# Designing an antibody Fv against a DUF6883 protein

The target is a DUF6883 domain-containing protein from Acidobacteriota: MKLPNGDKAIVDLAKLLDYCLNPQHPRGRNKARVFASIGIQRAEAEYLRYALLVAAREGEAEPGGATAYGQRYTIDFGLARPSRTVRIRSSWIVRNGEELPRLTSCYVL

The starting Fv, with its heavy chain (HC) and light chain (LC) each numbered sequentially: VH: QVQLQQSGPELVRPGASVKISCKASGYTLKFYSVNWVKQRPGQGLEWIGWILAYFDSIKYNEKFKGKATLTVDKSSSTAFMQLSSLTSEDSAVYFCATELLAGMRYWGQGTTVTVSS VL: DIVMTQAAFSNPVTLGTSASISCRSSKSLVNSDGDNELYWYLQRPGQSPQLLIYRASNRLSGVPDRFSGSGSGTDFALRISRVEAEDVGVYYCGQDLETPYTFGTGTKLELK

Co-folded model of the target and the binder:
């Protein structure tokens, strides 16, 4: 399915810089290490953000369970790299009382 | 909405060169590979190569090395394929296609090249 | 190079019945993540190819649910339930596991 309101999805750059691509983050550092192994570090945050926005708009979403905080979705997509396409899993939420999906996390599969 | 718009049909003489354009809209072209595919009349699909401009990376099918040259003008969001030393075997429809997210998801309308003796 | 094999024609079908199109690869299309890098395209007369199914079994949004992909490794099939007139065309399987990317020779879907 398409992500609801995916053309208006929210990808907070701070989420990428401080969590997904932060090698010192307690819960995100393993994600950051794997991203770094394919050449995606903090300097590439805008590139990754753009790819996530395209995935939200054009990608195929799998709905997850509703939580106390909202409806969750997962989008797996290919990120083109010179040697191979790398699969990324992105996680999204539409919070209760809101309409727009927000990125919660992403990592290399 | 993602769209790939190709240049119009070409009628060319043997030994000449031709340059086909593929203009992208609805996304940032340099971040995604642009594939080129050949289809001769009544024949199947044959992959020529791809270009990933953000990383200055190009791959060619060995069969098309020396025949095809792939480039991108990032400022105009346009990919190009030049075919050199044309022969009748180069008469075909040529497609550009992008691997946006998974597979060759978006395709141009095709450009017919006719090499007449 | 990975060779993709398809029959040139499907069995002719009556509108509203099912069709099945087979594709076989010369090498397993399973990548290191366990996904099959096999893609199904439809080319209607006079049109560009259109992606229908990605990674063997995943239908793109906007593609009717009467299309389904199956198979793994080297043997794959595209099934079309309730065939409609708009489904007429040539179906290609393609792989992008490794370069050069390759396509099957195409299977023409015909109506009785």
């Amino acid at each position: 399915m398409k992500l609801p309101n995916g053309d208006k999805a929210i990808v907070d750059l701070a989420k990428l810089l401080d969590y997904c691509l932060n090698p010192q983050h307690p819960r995100g550092r393993n994600k950051a290490r794997v991203f770094a192994s394919i050449g995606i570090q903090r300097a590439e945050a805008e590139y990754l953000r753009y790819a996530l926005l395209v995935a939200a708009r054009e990608g195929e979403a799998e709905p997850g369970g509703a939580t106390a905080y909202g409806q969750r979705y997962t989008i797996d997509f290919g990120l083109a790299r010179p040697s191979r396409t790398v699969r990324i899993r992105s996680s999204w939420i539409v919070r209760n009382g809101e309409e727009l999906p927000r990125l919660t996390s992403c990592y290399v599969l | 909405q993602v769209q790939l718009q190709q240049s119009g049909p070409e009628l060319v003489r043997p030994g000449a060169s031709v340059k086909i354009s593929c203009k992208a809209s609805g996304y940032t072209l340099k971040f995604y590979s642009v594939n080129w595919v050949k289809q001769r009349p009544g024949q199947g699909l044959e992959w020529i190569g791809w270009i990933l401009a953000y990383f200055d990376s190009i791959k060619y099918n060995e069969k098309f090395k020396g025949k095809a040259t792939l480039t991108v003008d990032k400022s105009s969001s346009t990919a190009f394929m030049q075919l050199s030393s044309l022969t009748s075997e180069d008469s075909a429809v040529y497609f550009c296609a992008t691997e946006l997210l998974a597979g060759m998801r978006y395709w141009g309308q095709g450009t017919t090249v006719t090499v007449s003796s | 190079d990975i060779v993709m094999t398809q029959a040139a024609f499907s069995n002719p079908v009556t509108l509203g019945t099912s069709a099945s199109i087979s594709c076989r690869s010369s090498k397993s299309l399973v990548n290191s993540d366990g996904d099959n890098e096999l893609y199904w395209y439809l080319q209607r007369p006079g049109q560009s190819p259109q992606l229908l199914i990605y990674r063997a079994s995943n239908r793109l949004s906007g593609v009717p649910d009467r299309f389904s992909g199956s198979g793994s490794g080297t043997d794959f099939a595209l099934r079309i339930s309730r065939v409609e007139a708009e489904d007429v065309g040539v179906y290609y399987c393609g792989q992008d596991l490794e370069t050069p990317y390759t396509f099957g020779t195409g299977t023409k879907l015909e109506l009785k």

All structures and effects on binding described here are computed predictions, not measurements.

## The HC CDR1 loop and the LC edge

Q: What does HC p.Ser33Tyr do in CDR1?

A: Predicted binding is stronger. Ser33 makes no lasting contact, whereas tyrosine lies against target Ala80 and hydrogen bonds to the backbone of target Arg81. The longer side chain probably bridges a gap to this strand. Although HC Leu101 loses contact with target Val54, the mutant becomes the parent sequence.

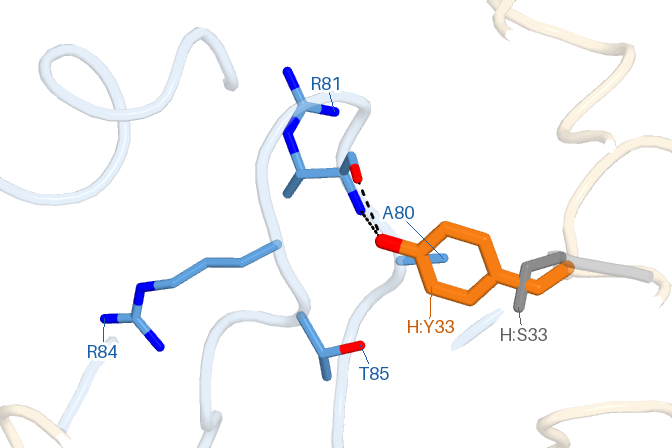
HC p.Ser33Tyr near target Ala80 and Arg81, with the old side chain gray, the new one orange and target residues blue. Each close-up shows one of several predicted models, with close polar atoms joined by dashes; only those that persist from model to model count as bonds in the text.

Q: How does HC p.Tyr32Pro + p.Tyr33Asp fare?

A: It is a far poorer predicted binder, and the parent sequence stays. The mutations remove the rings that touch target Tyr50 and Val54 (from HC Tyr32) and Ala80 and Arg81 (from HC Tyr33). The mutant cannot be placed reliably on the target. Lost aromatic surface and a loop distorted by proline are both plausible causes.

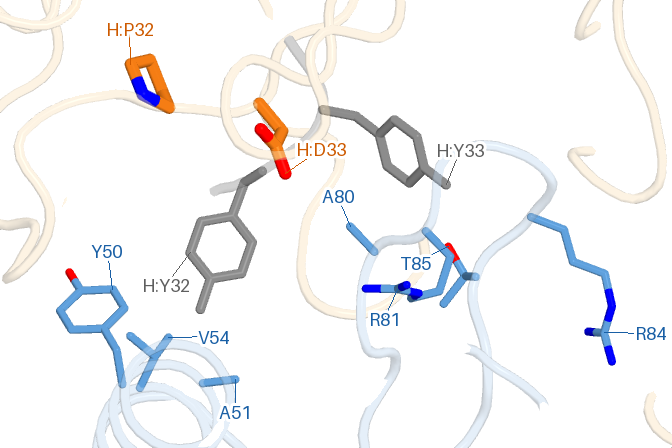
HC p.Tyr32Pro + p.Tyr33Asp laid onto the parent's pose, near target Tyr50, Val54, Ala80 and Arg81.

Q: What about proline earlier in the loop, with HC p.Thr28Pro?

A: Predicted binding is about the same, and the mutation is set aside. Thr28 hydrogen bonds to target Tyr50 through its backbone and side chain, while proline only rests against it. HC Trp50 also gains contact with target Pro82. The threonine's hydrogen bonds appear dispensable.

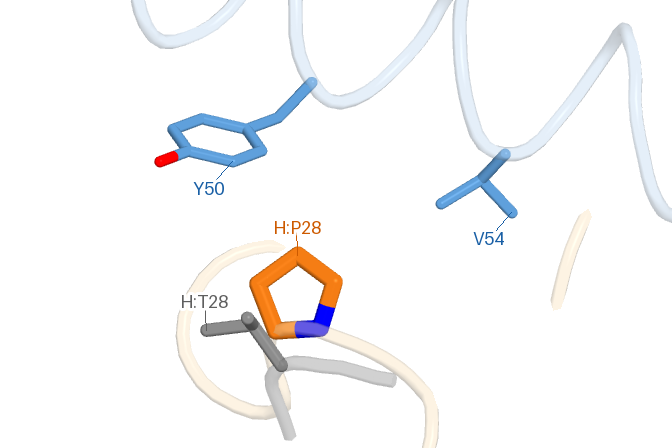
HC p.Thr28Pro beside target Tyr50 and Val54.

Q: What follows from LC p.Ser61Asp in CDR2?

A: Predicted binding is weaker, so serine stays. Aspartate keeps the contact with target Lys2 and the backbone hydrogen bond to target Glu60. However, it replaces serine's side-chain bond to Glu60 with a nearby negative charge, which probably repels the glutamate.

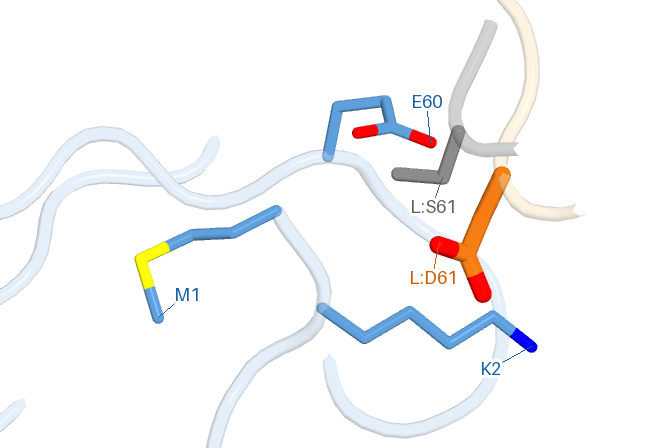
LC p.Ser61Asp beside target Lys2 and Glu60.

Q: What is the effect of HC p.Phe31Tyr + p.Tyr33Ser?

A: There is little predicted change, and the parent sequence is retained. Tyr31 touches target Tyr47 and Tyr50 as phenylalanine does, while Ser33 gives up target Ala80 and Arg81. Given the earlier benefit of Tyr33, the contacts do not explain why its removal is tolerated.

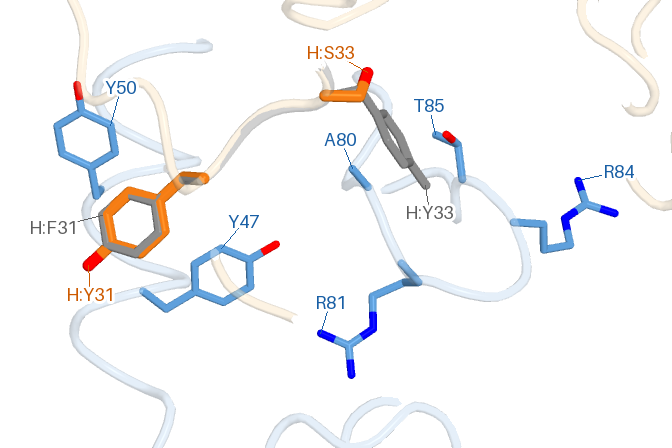
HC p.Phe31Tyr + p.Tyr33Ser with target Tyr47, Tyr50, Ala80 and Arg81.

## The HC loops along the target helix and strand

Q: What happens with HC p.Tyr33Gln + p.Leu101Pro?

A: The predicted loss is large, and both mutations are dropped. In the parent sequence, Tyr33 meets target Ala80 and Arg81. Leu101, in CDR3, nestles against target Ala55, Glu58 and Phe77 and shares a backbone hydrogen bond with target Gly78. No dependable pose emerges for the mutant. Proline lacks an amide hydrogen and constrains the backbone, so it may disrupt this pairing, but its effect cannot be separated from the glutamine's.

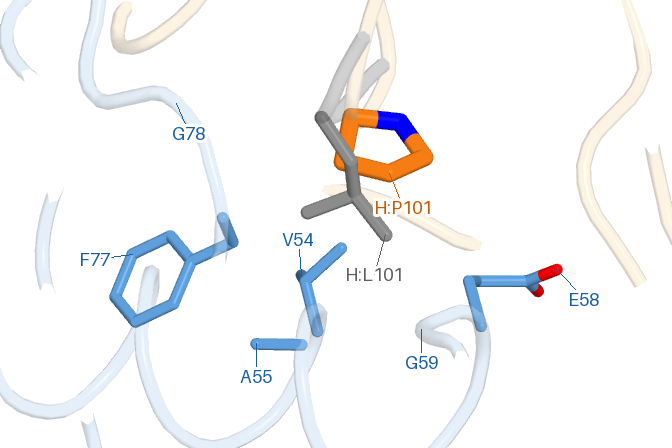
HC p.Leu101Pro near target Ala55, Glu58, Phe77 and Gly78.

Q: How does HC p.Thr28Val + p.Leu100Asn compare?

A: Predicted binding is reduced, and neither mutation is kept. Val28 retains the packing and backbone bond to target Tyr50, losing only the side-chain bond. In CDR3, Asn100 gives up leucine's contacts with target Val54 and Glu58. HC Leu101 also loses its contact with target Ala55 and its backbone bond to Gly78. Since position 28 tolerates proline, the polar residue at 100 is the likelier cause, though it is not tested alone.

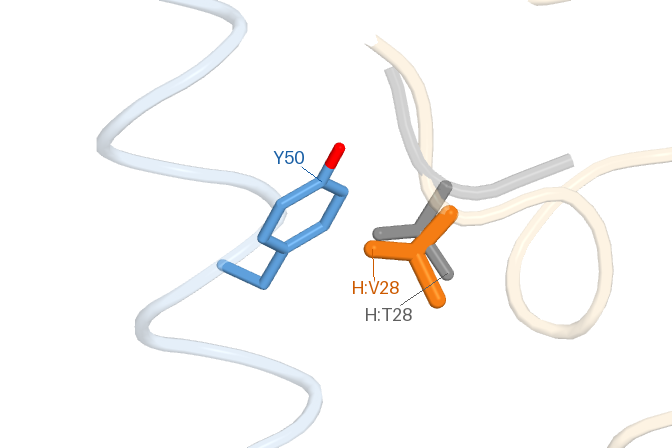
HC p.Thr28Val beside target Tyr50.

Q: What does HC p.Tyr54Phe + p.Glu99Gln do?

A: Predicted binding is much stronger, and this becomes the parent sequence. In CDR2, Phe54 keeps the contact with target Tyr47 and adds target Glu44. In CDR3, Glu99 only grazes target Thr85, whereas Gln99 sits against target Ala80.

The Fv also shifts position. HC Phe31, Tyr33 and Phe55 gain packing with target Glu46, Arg81 and Glu44, respectively. HC Gly26 and Thr28 each lose a hydrogen bond, and HC Tyr32 leaves target Val54. Removing a hydroxyl and a charge may let the loops settle more snugly, but neither mutation can be credited alone.

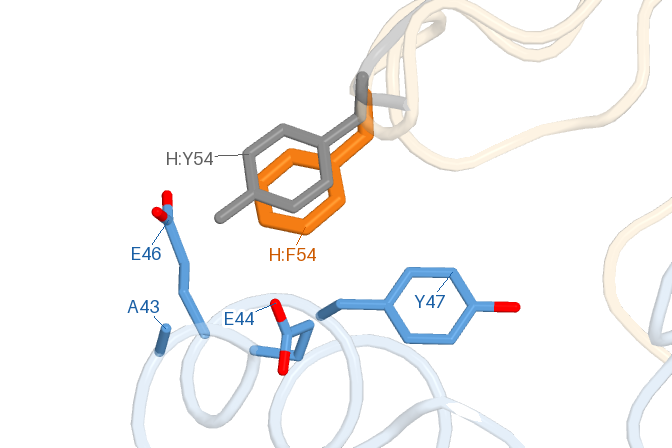
HC p.Tyr54Phe near target Glu44 and Tyr47, with the old binder laid onto the new pose.

Q: What comes of HC p.Thr28Pro + p.Phe54Tyr?

A: Predicted binding is essentially unchanged, so the parent sequence stands. Pro28 touches target Tyr50 without threonine's backbone bond, and HC Tyr32 gains a hydrogen bond to that residue. Tyr54 keeps the packing with target Glu44 and Tyr47 and adds a bond to the backbone of target Ala43. Either ring seems acceptable at 54, which suggests that Gln99 matters in the preceding gain.

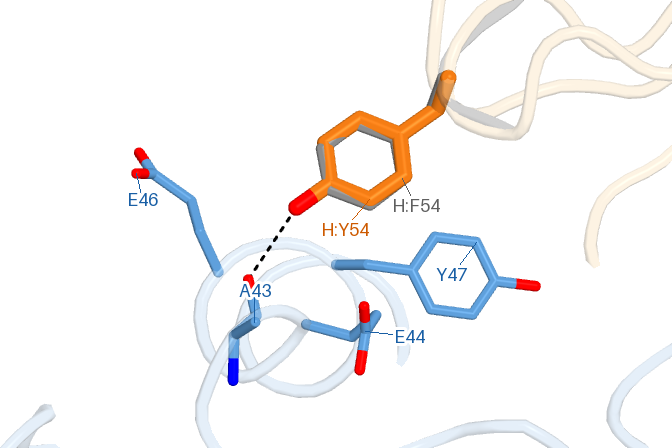
HC p.Phe54Tyr near target Ala43, Glu44 and Tyr47.

Q: How does HC p.Phe31Tyr behave on its own?

A: The predicted effect is neutral, and phenylalanine remains. Both rings lie against target Tyr47 and Tyr50, although tyrosine loses target Glu46. The added hydroxyl finds no hydrogen-bond partner on the target, so it seems to offer little.

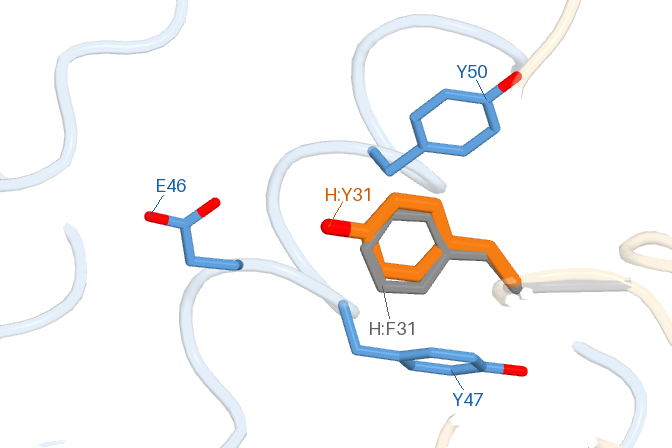
HC p.Phe31Tyr beside target Glu46, Tyr47 and Tyr50.

## LC CDR1 and HC CDR2

Q: What is the result of HC p.Thr28Pro + LC p.Asp33Asn?

A: The mutant is a better predicted binder, and both mutations enter the parent sequence. HC Pro28 again keeps the packing with target Tyr50 and gives up the backbone bond. In LC CDR1, Asn33 trades aspartate's salt bridge with target Arg84 for packing against target Arg87.

HC Tyr32 gains a hydrogen bond to target Tyr50, and HC Tyr33 one to the backbone of target Ala80, while HC Gln99, Leu100 and Ala102 each lose a contact. Proline's earlier neutral showings point toward the asparagine, but it is not tested alone, and the contacts do not make clear why giving up a salt bridge would help.

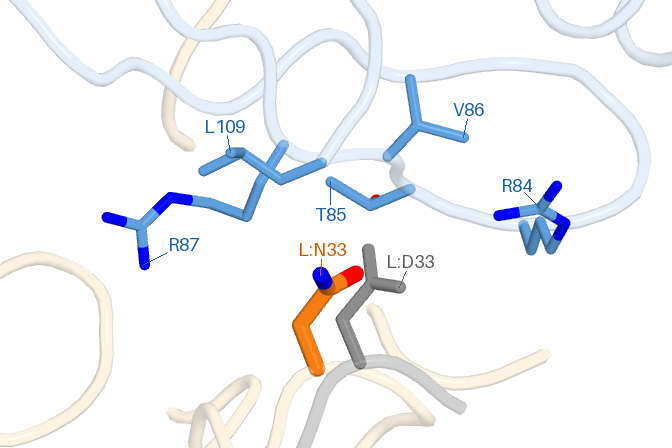
LC p.Asp33Asn near target Arg84 and Arg87.

Q: What about HC p.Leu52Gln in CDR2?

A: Predicted binding stays level, and leucine is retained. Leu52 only brushes target Arg81, and glutamine is just as lightly engaged with target Tyr47. HC Gln99 and Leu100 regain target Ala80 and Ala51, while HC Tyr33 loses its bond to Ala80. Neither side chain at 52 appears to contribute much.

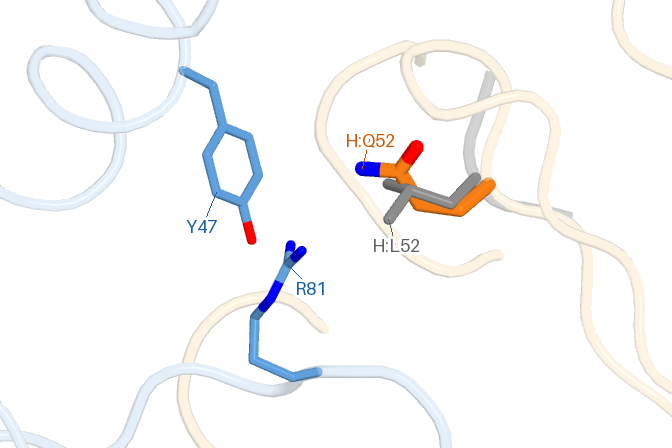
HC p.Leu52Gln near target Tyr47 and Arg81.

Q: How does the combination HC p.Phe31Tyr + p.Leu52Gln do?

A: There is no clear predicted gain or loss, and it is not carried forward. Tyr31 keeps target Tyr47 and Tyr50 but loses Glu46, and Gln52 swaps a faint contact with target Arg81 for one with Tyr47. Together they behave much as they do separately.

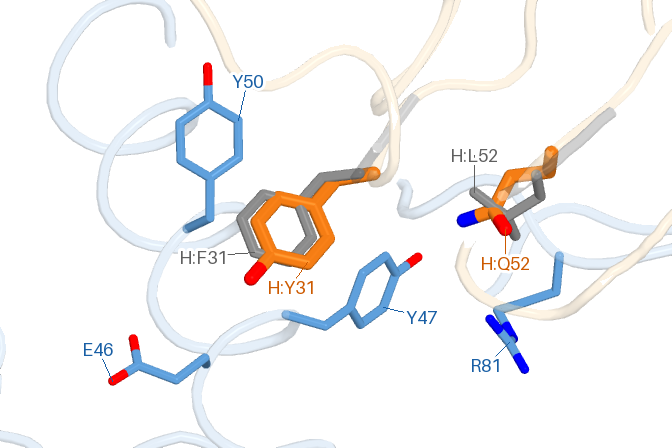
HC p.Phe31Tyr + p.Leu52Gln with target Glu46, Tyr47, Tyr50 and Arg81.

Q: What follows from HC p.Phe54Lys + p.Phe55Gln?

A: Predicted binding is far weaker, and both phenylalanines stay. Their rings cover target Glu44 and Tyr47, with Phe55 also reaching target Arg81. The mutant's placement is too uncertain to assign contacts. Lysine might seem suited to the nearby glutamate, but flexible polar side chains probably cannot replace the broad packing surface of two rings.

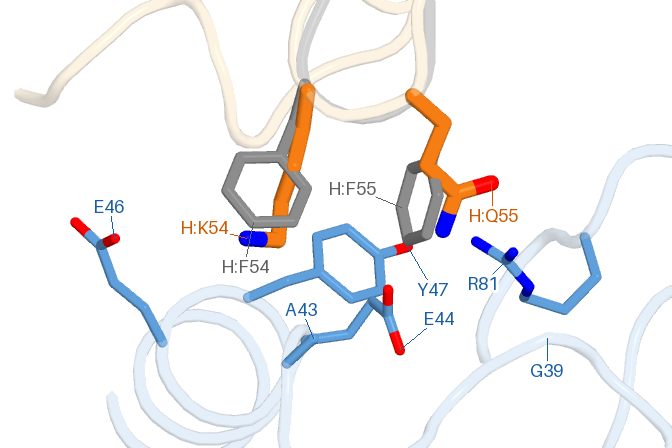
HC p.Phe54Lys + p.Phe55Gln laid onto the parent's pose, near target Glu44, Tyr47 and Arg81.

Q: What does HC p.Leu52Phe + p.Phe55Tyr do in the same loop?

A: The predicted effect is negative, and the parent sequence is kept. Phe52 presses against target Tyr47, where leucine only skims target Arg81. Tyr55 keeps target Glu44 and Arg81 and adds hydrogen bonds to Arg81 and the Gly39 backbone, but loses Tyr47. HC Tyr33 also loses its bond to target Ala80. The bulkier residue at 52 may crowd the ring at 55 away from Tyr47, at a cost the new bonds do not repay.

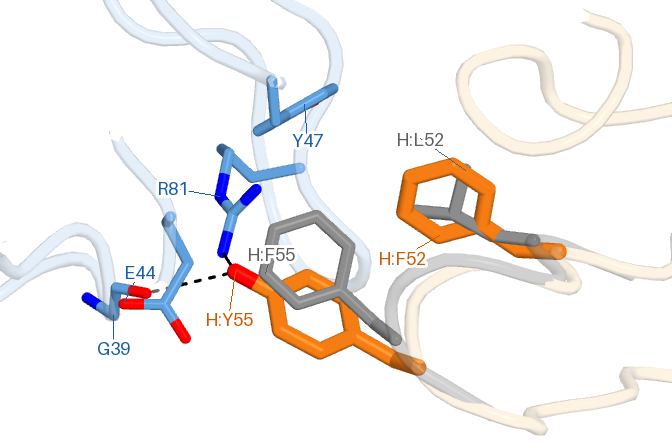
HC p.Leu52Phe + p.Phe55Tyr with target Gly39, Glu44, Tyr47 and Arg81.

## HC CDR3, HC CDR1 and the LC loops

Q: How does HC p.Leu100Tyr + LC p.Ser61Asn fare?

A: Predicted binding is greatly reduced, and neither mutation is adopted. HC Leu100 fits against target Tyr47, Tyr50 and Val54 and shares a backbone bond with target Ala80. Tyrosine keeps that packing, adds target Ala51 and bonds to the backbone of Tyr47 and Ala51, but loses the Ala80 bond. HC Leu101 comes off target Ala55 and Phe77, and HC Tyr33 off target Arg81.

LC residue 61 hardly reaches target Lys2 in either form. The likelier cause is therefore the large ring at HC 100 displacing CDR3, though it is not tested alone.

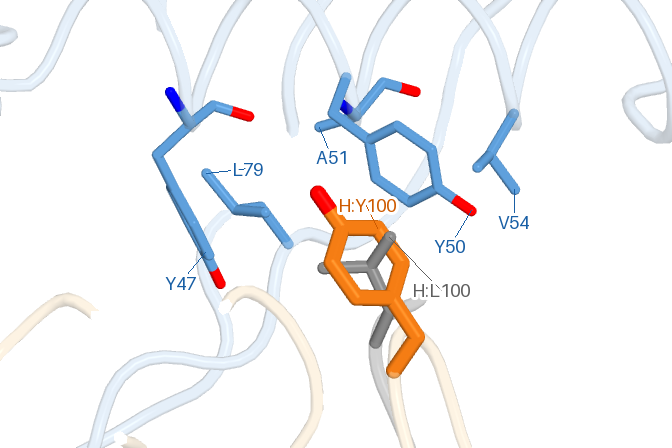
HC p.Leu100Tyr near target Tyr47, Tyr50, Ala51 and Val54.

Q: What is the effect of HC p.Tyr33Ala + LC p.Ser32Glu?

A: Predicted binding is about unchanged, and the parent sequence stays. HC Ala33 gives up tyrosine's contacts with target Ala80 and Arg81. LC Glu32 forms a salt bridge with target Arg84, which serine scarcely reaches. The changes may offset each other, or both may be small.

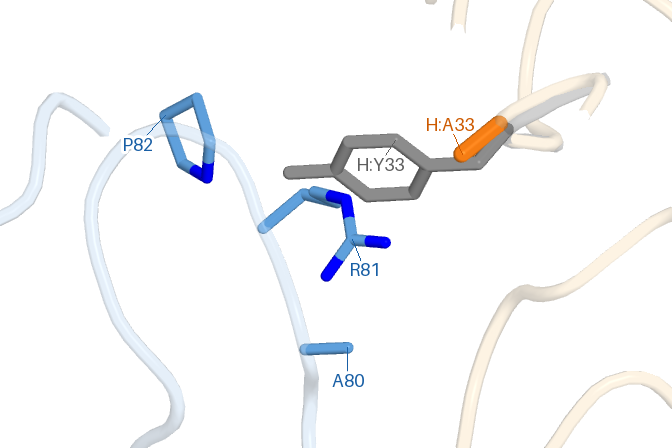
HC p.Tyr33Ala near target Ala80, Arg81 and Pro82.

## The whole interface

The best design carries HC p.Thr28Pro + p.Ser33Tyr + p.Tyr54Phe + p.Glu99Gln + LC p.Asp33Asn. It is a far better predicted binder than the starting Fv, and its interface is modelled with confidence.

Its sequence is: VH: QVQLQQSGPELVRPGASVKISCKASGYPLKFYYVNWVKQRPGQGLEWIGWILAFFDSIKYNEKFKGKATLTVDKSSSTAFMQLSSLTSEDSAVYFCATQLLAGMRYWGQGTTVTVSS VL: DIVMTQAAFSNPVTLGTSASISCRSSKSLVNSNGDNELYWYLQRPGQSPQLLIYRASNRLSGVPDRFSGSGSGTDFALRISRVEAEDVGVYYCGQDLETPYTFGTGTKLELK

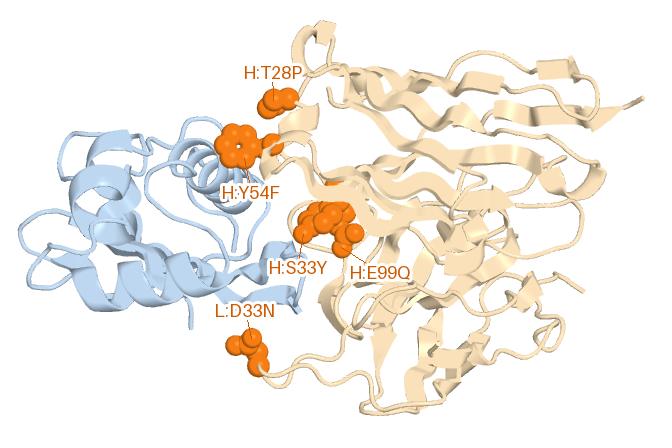
The final complex, with the target pale blue, the binder pale orange and side chains that differ from the start shown as orange spheres.

The predictions favor an aromatic and hydrophobic HC surface over the target helix bearing Tyr47, Tyr50 and Val54 and the strand from Phe77 to Arg81. Leucines suit HC 100 and 101, with the CDR3 backbone free to bond to that strand. Rings suit HC 31, 32, 54 and 55, and either phenylalanine or tyrosine serves at 31 and 54. Tyrosine at HC 33 helps when first introduced, although two paired mutants tolerate its loss. Neutral amides at HC 99 and LC 33 each accompany a predicted gain. At the edges, HC Arg105 pairs with target Glu58 and LC Asp35 with target Arg87, though neither is tested by mutation.

The predictions disfavor aspartate at LC 61 when it lies near target Glu60. With less certainty, because these mutations come in pairs, they also disfavor proline at HC 32 or 101, asparagine or tyrosine at HC 100, flexible polar residues at HC 54 and 55, and HC Phe52 combined with Tyr55. Preserving the fit of the rings and leucines appears to matter more than adding hydrogen bonds.